Designing a minibinder against a thioredoxin-like [2Fe-2S] ferredoxin

The target is a thioredoxin-like [2Fe-2S] ferredoxin from Bacillota, or possibly one domain of it: MKKLNVEVCVCTECVMKGAMDLIESIESLKKLKVQLRFNTQIQIEMNKCLGEAKHGLQSPLVKINDELVEKADSETVMAKIIALASQDIKSI

The starting binder has 86 residues: SGFNIEEIYERMKKVVEKSKELADLIKEYADLRANGKPASEELVKKIKKLVEKVDDEKVRKFFKDLLENGSKGMYQLAIVLIRALQ

Backbone model:
């Protein structure tokens, strides 16, 4: 089973700009794994700064596997996660 | 307030049951756009007429956003949601 790692930055500025809303959206997708027939395990981690020294205007930060998403919003993050997770649906 | 896919899925059940035509047209549109192909003006016009009749405000907004501000991931989301409900 493939794993998809999603790290969400929970520094103060990222939280103020909606990081917890992003986490909630990703959790809602995990709840539908069976209904959407994903064969990908979505893992969510809350970390600080994600290896970035400063965030400033780049907040909120999300890392999907090795891809850093700056100024993350839930639609963009969800779109990337679904694109990666839906690849396995076609092979079934 | 984040984007809740579970809520959209539950709300979309009734919309898909009421209008199989709308569900099929959205899937056709999303499939074309996910593959980088344009949708005909006639297809978009049909979808817009049916979307205005959708009673559920959140599902109606989701379909309108798909037409106006869609992305590859949003097109694929629409496809997987409708496929799961059909």
């Amino acid at each position: 089973m493939k794993k998809l790692n999603v790290e969400v930055c929970v520094c103060t500025e990222c939280v103020m700009k909606g990081a917890m809303d992003l986490i909630e959206s990703i959790e809602s997708l995990k709840k539908l794994k069976v209904q959407l027939r994903f064969n990908t395990q979505i893992q969510i981690e809350m970390n600080k700064c994600l290896g970035e020294a400063k965030h400033g205007l780049q907040s909120p930060l999300v890392k999907i596997n090795d891809e850093l998403v700056e100024k993350a919003d839930s639609e963009t993050v969800m779109a990337k996660i679904i694109a990666l997770a839906s690849q396995d649906i076609k092979s079934i | 307030s984040g984007f809740n896919i579970e809520e959209i899925y539950e709300r979309m059940k009734k919309v898909v049951e009421k209008s199989k035509e709308l569900a099929d047209l959205i899937k056709e549109y999303a499939d074309l756009r996910a593959n980088g192909k344009p949708a005909s003006e006639e297809l978009v016009k049909k979808i817009k007429k049916l979307v205005e009749k959708v009673d559920d405000e959140k599902v109606r907004k989701f379909f309108k956003d798909l037409l106006e501000n869609g992305s590859k991931g949003m097109y694929q989301l629409a496809i997987v949601l409708i496929r799961a409900l059909q």

The site spans two helical stretches of the target, S25 to L36 and E75 to A83, and the residues just beyond each. At the start, the binder's F3, I5, E6 and Y9 lie mainly along the first stretch. From the binder's fifth helix, L77 rests against target I82, while V80 and A84 meet target L36.

All structures and binding outcomes here are computed, not measured. Each mutant is made from, and compared with, the parent, meaning the best design up to that point.

What happens to affinity when F3Y, Y9Q and L77T are introduced into the binder? Predicted affinity falls, and the parent stays. In the parent, loop residue F3 makes a backbone hydrogen bond to target S25, Y9 in the first helix lies against target L32 and Q35, and L77 covers target I82. The mutant cannot be placed reliably on the target. Glutamine and threonine offer less nonpolar surface than the residues they replace, a plausible cost, although the three effects cannot be separated.

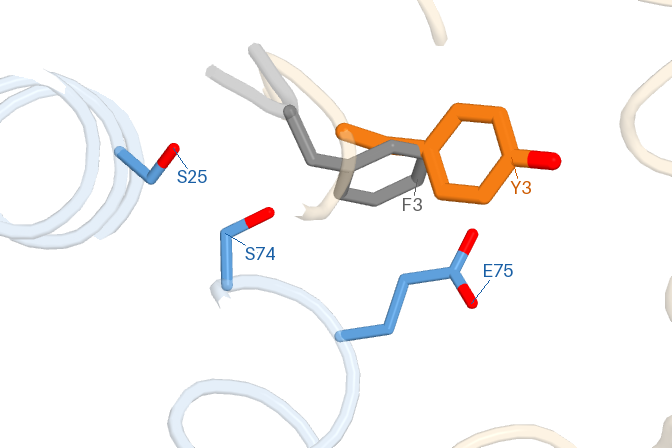
F3Y is overlaid on the parent's pose near target S25, S74 and E75, with the old side chain gray, the new one orange and target residues blue. In every panel, a dashed line is a polar contact in that particular model; the text counts only contacts that most of the models share.

After A39V, Q76M and A84G, does the binder bind more or less avidly? More avidly, the prediction says, and this mutant becomes the parent. In the fifth helix, Q76 only grazes target I82, A83 and S86, whereas M76 settles against target A79, I82 and A83. G84 gives up alanine's packing with target L36, and loop position 39 has no lasting contact either way. A flexible, nonpolar methionine on a nonpolar patch is the likeliest benefit, but it is not tested alone.

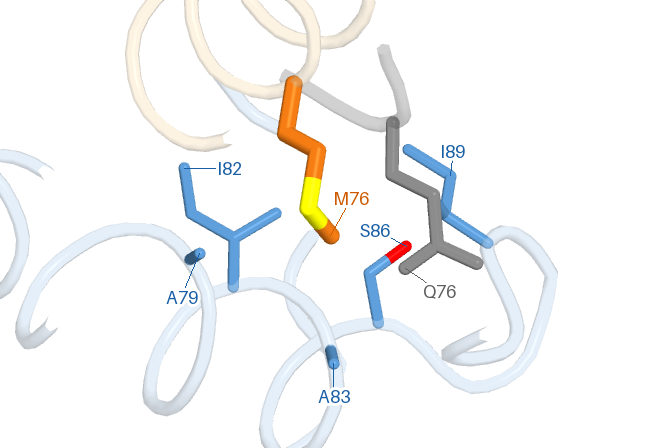
Q76M is shown with target A79, I82, A83, S86 and I89.

Say G73F goes into the binder: gain, loss, or no real change in binding? A predicted gain, and it is carried forward. Glycine at this fifth-helix position hardly reaches target E75 and A79, while the phenylalanine ring lies across target E75, M78 and I82. Binder F3 and L77 lose their contacts with target M78, but the ring appears to more than compensate by covering surface that glycine cannot.

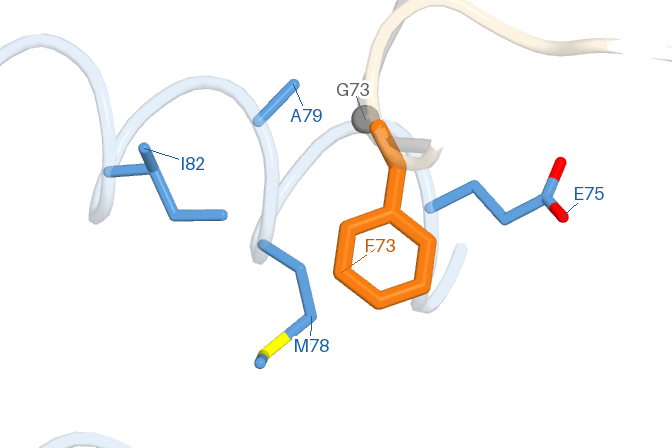
G73F is shown with target E75, M78, A79 and I82.

Would the mutant with S71N, M76L and L81V bind better or worse than the parent? Far worse, by prediction, so it is dropped. The parent's M76 covers target A79, I82 and A83, while loop residue S71 brushes target E75 and fifth-helix L81 brushes target L36. No dependable arrangement emerges for the mutant. Branched leucine may fit less well than methionine, though either other mutation could be responsible.

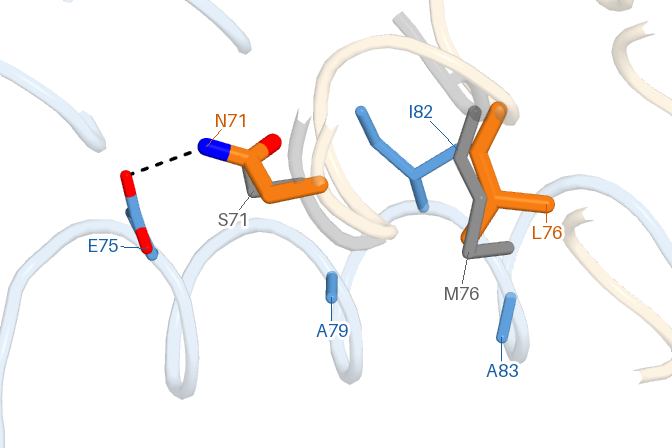
M76L and S71N appear with target E75, A79, I82 and A83.

True or false: relative to the parent, would L77F favor binding? False; it is predicted to disfavor binding strongly, and leucine stays. L77 sits against target I82, and with phenylalanine there the modelled complex becomes uncertain. Both side chains are hydrophobic, so the likely problem is the size and shape of the ring.

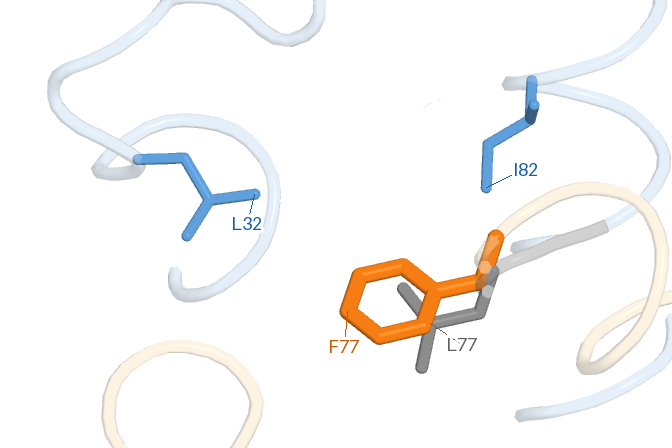
L77F is shown with target L32 and I82.

What happens to affinity when E41P is introduced? Predicted affinity holds about steady, and the parent is retained. Position 41, in the binder's third helix, makes no persistent target contact as either glutamate or proline. Proline often disrupts helices, but it seems tolerated here.

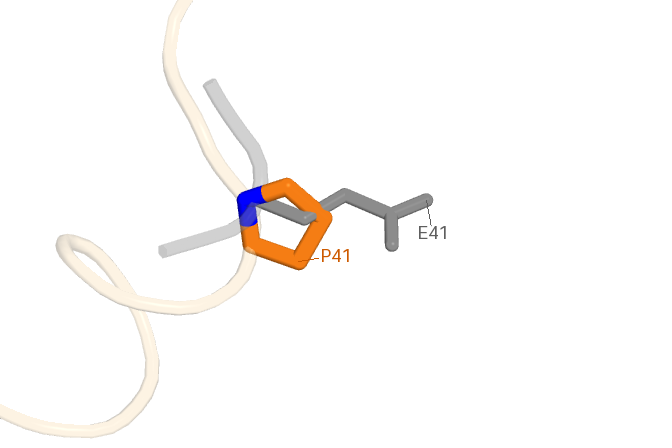
E41P is shown with no target residue near enough to draw.

After A34M and M74R, does the binder hold the target more or less avidly? More avidly in the model, and both mutations are kept. M74, in the fifth helix, does not engage the target, but R74 forms a salt bridge with target E75. Position 34, in the second helix, has no stable contact before or after, and binder R83 loses a hydrogen bond to the backbone of target L36. The new charge pair is the most visible explanation, though A34M may contribute.

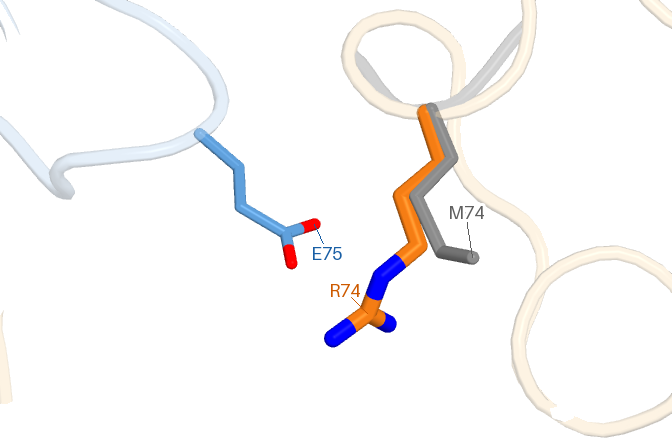
M74R is shown with target E75.

Suppose the binder receives E6W, S71Y and L77Y: gain, loss, or no real change? A large predicted loss, and none is kept. In the parent, first-helix E6 makes a backbone hydrogen bond to target S28 and leans on target K31 and L32. Binder S71 hydrogen-bonds to target E75, and L77 meets target I82. The mutant has no trustworthy bound structure. Crowding at position 77 would agree with L77F, but any of the three new rings could interfere.

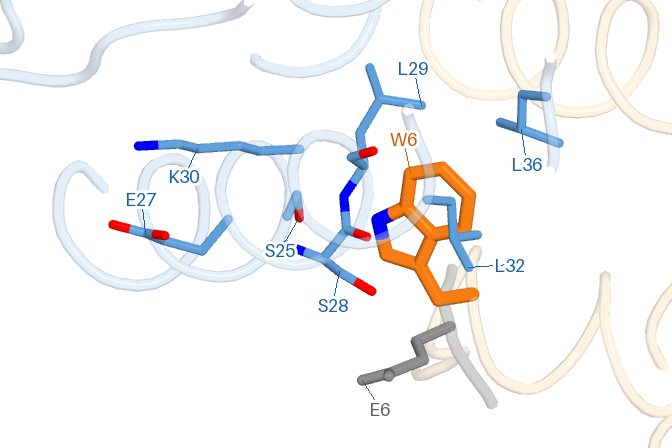
E6W is overlaid on the parent's pose, with target residues including S25, S28, L29 and L32.

Would the mutant with N4Q and M76F bind better or worse than the parent? It is expected to bind far worse, so the parent stands. F76 keeps methionine's contacts with target I82 and A83 but loses target A79. Loop position 4 only skims the target with either side chain. Binder L81 and R83 gain contacts with target L36 and R37, respectively, without rescuing the result. Together with the M76L mutant, this suggests that position 76 suits an unbranched, flexible chain, although neither substitution is isolated.

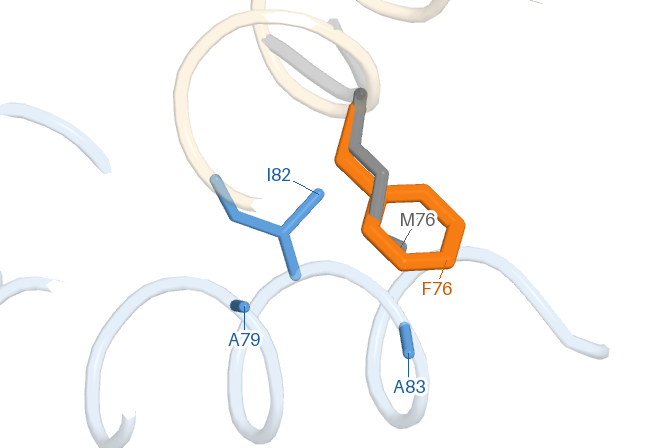
M76F is shown with target A79, I82 and A83.

Is it true or false that G84V would favor binding? False; computed binding is much weaker, and glycine stays. Near the end of the fifth helix, G84 lightly touches target Q35 and R37, whereas valine presses against both and against target L36. Binder V80 also gains contact with target L36. In the first helix, however, I5 and E6 lose interactions with target S28, and E6 loses target K31. The added bulk may shift the binder, improving local packing at the expense of another part of the interface.

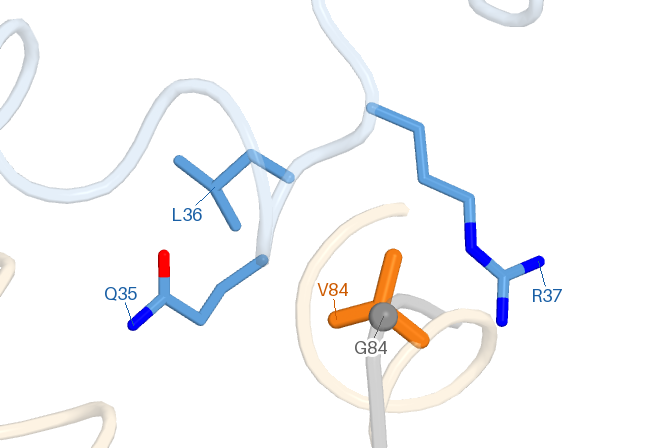
G84V is shown with target Q35, L36 and R37.

What happens to affinity when the binder takes on E6D? It holds roughly steady in the prediction, so E6 remains. The shorter aspartate still lies against target K31 and L32, forms a salt bridge with that lysine, and packs against target S28 in place of the backbone hydrogen bond. Either acidic residue seems acceptable, and a new salt bridge need not bring a net benefit.

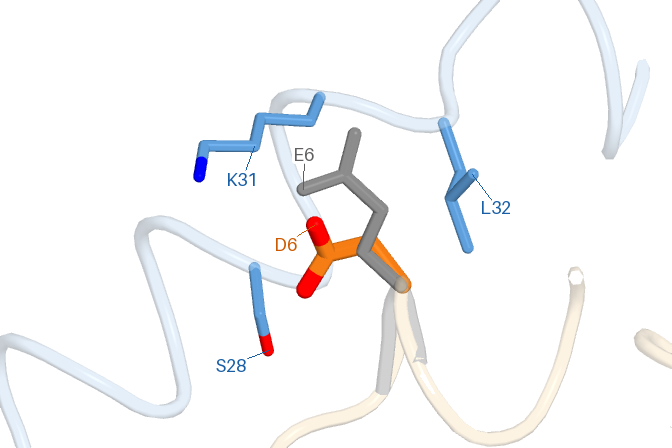
E6D is shown with target S28, K31 and L32.

After D31S, K72L and L81M, is binding more or less avid? More avid, as modelled, and this mutant becomes the parent. In the fifth helix, L72 replaces a charged side chain with a nonpolar one against target A79, and M81 turns a glancing contact with target L36 into real packing. S31, in the second helix, just reaches target I92. Binder M34 and I79 now meet target K90 and I92, respectively, while backbone hydrogen bonds to target S25 and S28 disappear and E6 gains a side-chain bond to the latter. Better nonpolar packing may explain the gain, but no single mutation can claim it.

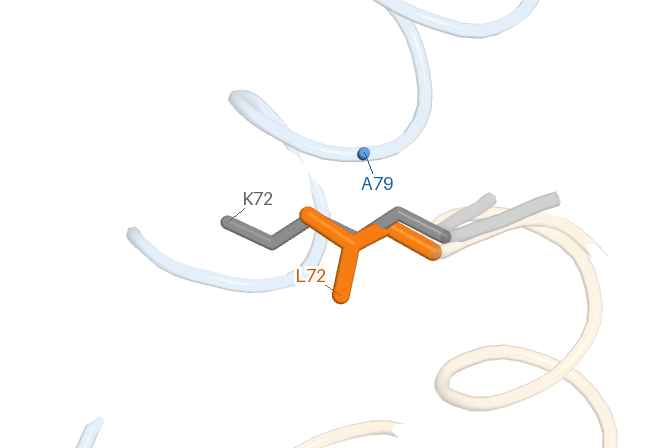
K72L is shown with target A79.

Say K27M, M34Q and L72F are made together: gain, loss, or no real change? A large loss in predicted binding, leaving the parent in place. Q34 loses methionine's packing against target I89 and K90, F72 loses leucine's hold on target A79, and second-helix M27 loses lysine's faint contact with target I92. Binder M76 and I79 also part from target I89 and I92. The binder seems to loosen around the target's C-terminal end, though which mutation drives this is unresolved.

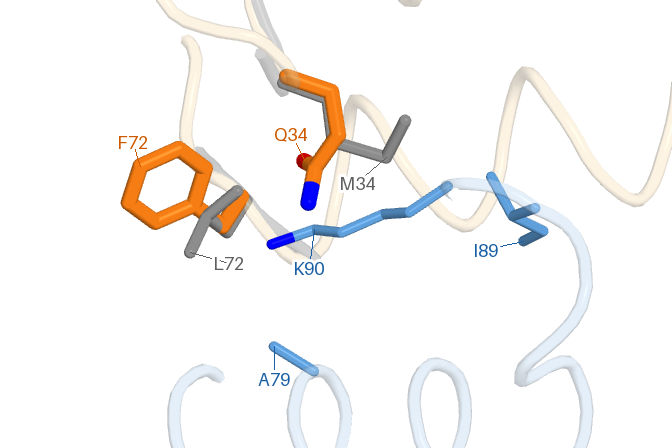
M34Q and L72F appear with target A79, I89 and K90.

Would the mutant with R74H, M81W and R83Y bind better or worse than the parent? Much worse, according to the model, and it is set aside. The parent's R83, in the fifth helix, forms a salt bridge with target D88, hydrogen-bonds with target L36, R37 and S86, and rests against target R37 and I92. Binder R74 pairs with target E75, and M81 covers target L36. The mutant's placement is too uncertain to read. Removing both arginines probably sacrifices their charge pairs, and tryptophan may be too bulky.

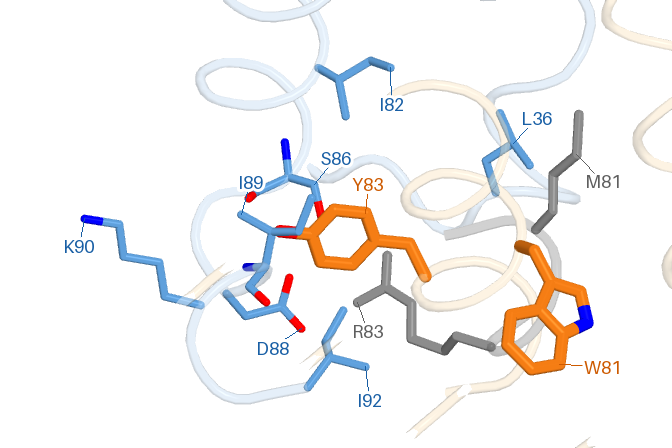
R83Y and M81W are overlaid on the parent's pose, with target residues including L36, S86, D88 and I92.

True or false: would E6K, F73H and R83I together favor binding? False; they are predicted to disfavor it sharply, and none is carried forward. The parent's E6 contacts target S28 and L32, F73 spans target E75, M78, A79 and I82, and R83 holds its polar network. With no credible structure for the mutant complex, the causes can only be inferred. Lysine brings positive charge near target K31, histidine is more polar than phenylalanine, and isoleucine cannot pair with target D88.

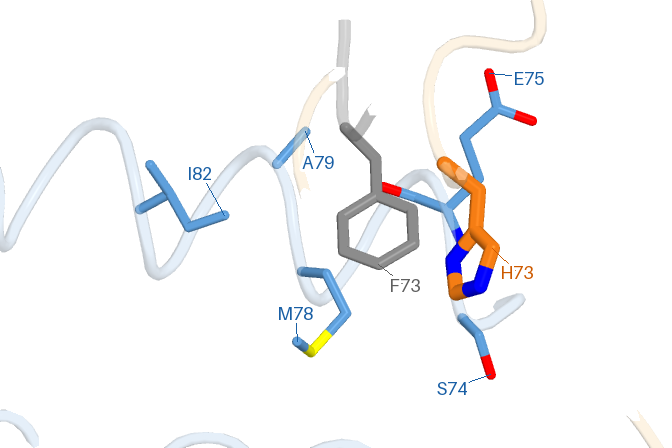
F73H is shown with target S74, E75, M78, A79 and I82.

What happens to affinity when V80A is introduced? Computed affinity falls, so valine is retained. From the fifth helix, V80 reaches target L36, F38 and I89, but alanine reaches only L36. Binder I79 picks up contact with target I89, apparently too little to make up for leaving this hydrophobic cluster underfilled.

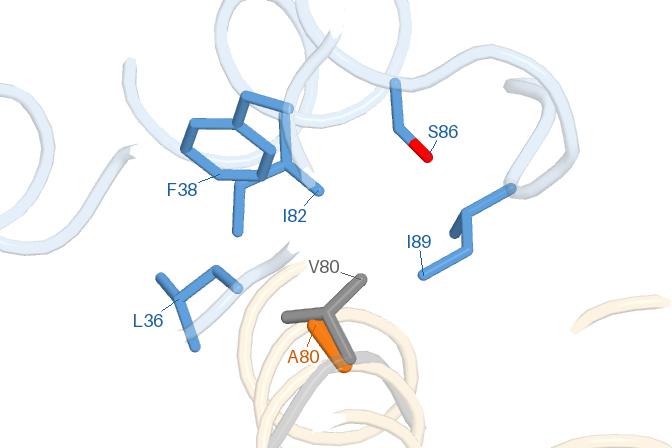
V80A is shown with target L36, F38, I82, S86 and I89.

After F73D, I79W and R83F, does the binder bind more or less avidly? Far less avidly, the model predicts, and the parent is unchanged. In the parent, F73 covers the patch around target M78, fifth-helix I79 meets target I92, and R83 pairs with target D88. The mutant's contacts cannot be assigned with confidence. Aspartate would put charge on a largely nonpolar surface, tryptophan may crowd its neighbors, and phenylalanine lacks arginine's polar groups, so each could contribute.

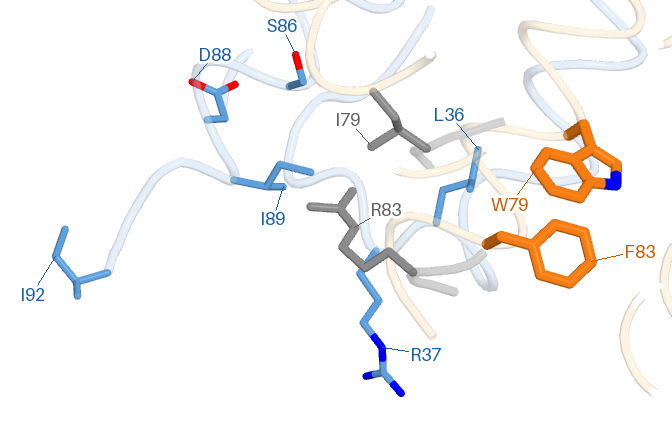
R83F and I79W appear with target L36, R37, S86, D88, I89 and I92.

The best design overall carries D31S, A34M, A39V, K72L, G73F, M74R, Q76M, L81M and A84G. Its interface is modelled with confidence, and it is predicted to bind far better than the starting binder.

Its sequence is: SGFNIEEIYERMKKVVEKSKELADLIKEYASLRMNGKPVSEELVKKIKKLVEKVDDEKVRKFFKDLLENGSLFRYMLAIVMIRGLQ

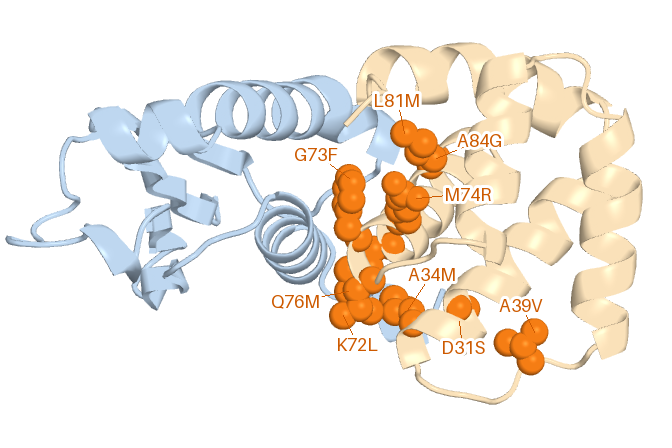
The whole final complex shows the target in pale blue and the binder in pale orange, with side chains that differ from the start as orange spheres.

Against this target, the predictions favor a closely fitted hydrophobic face on the binder's fifth helix. Leucine at 72, phenylalanine at 73, methionine at 76 and leucine at 77 cover the patch formed by target M78, A79, I82 and A83. Binder V80 and M81 meet the cluster around target L36, while binder I79 and M34 reach target I92, I89 and K90. In the first helix, I5, an acidic residue at 6 and Y9 line the target from S28 to L36.

The favored polar partners are arginines at binder positions 74 and 83, facing target E75 and D88, and serine at 71, also facing target E75. Single mutations give the firmest support to binder F73, L77, V80 and G84; the other preferences rest mainly on grouped mutations and modelled contacts. The predictions argue against a ring at binder position 77, valine's bulk at 84 and a smaller side chain at 80. More tentatively, they argue against polar residues at 73, replacing methionine at 76, and removing the arginine at 83.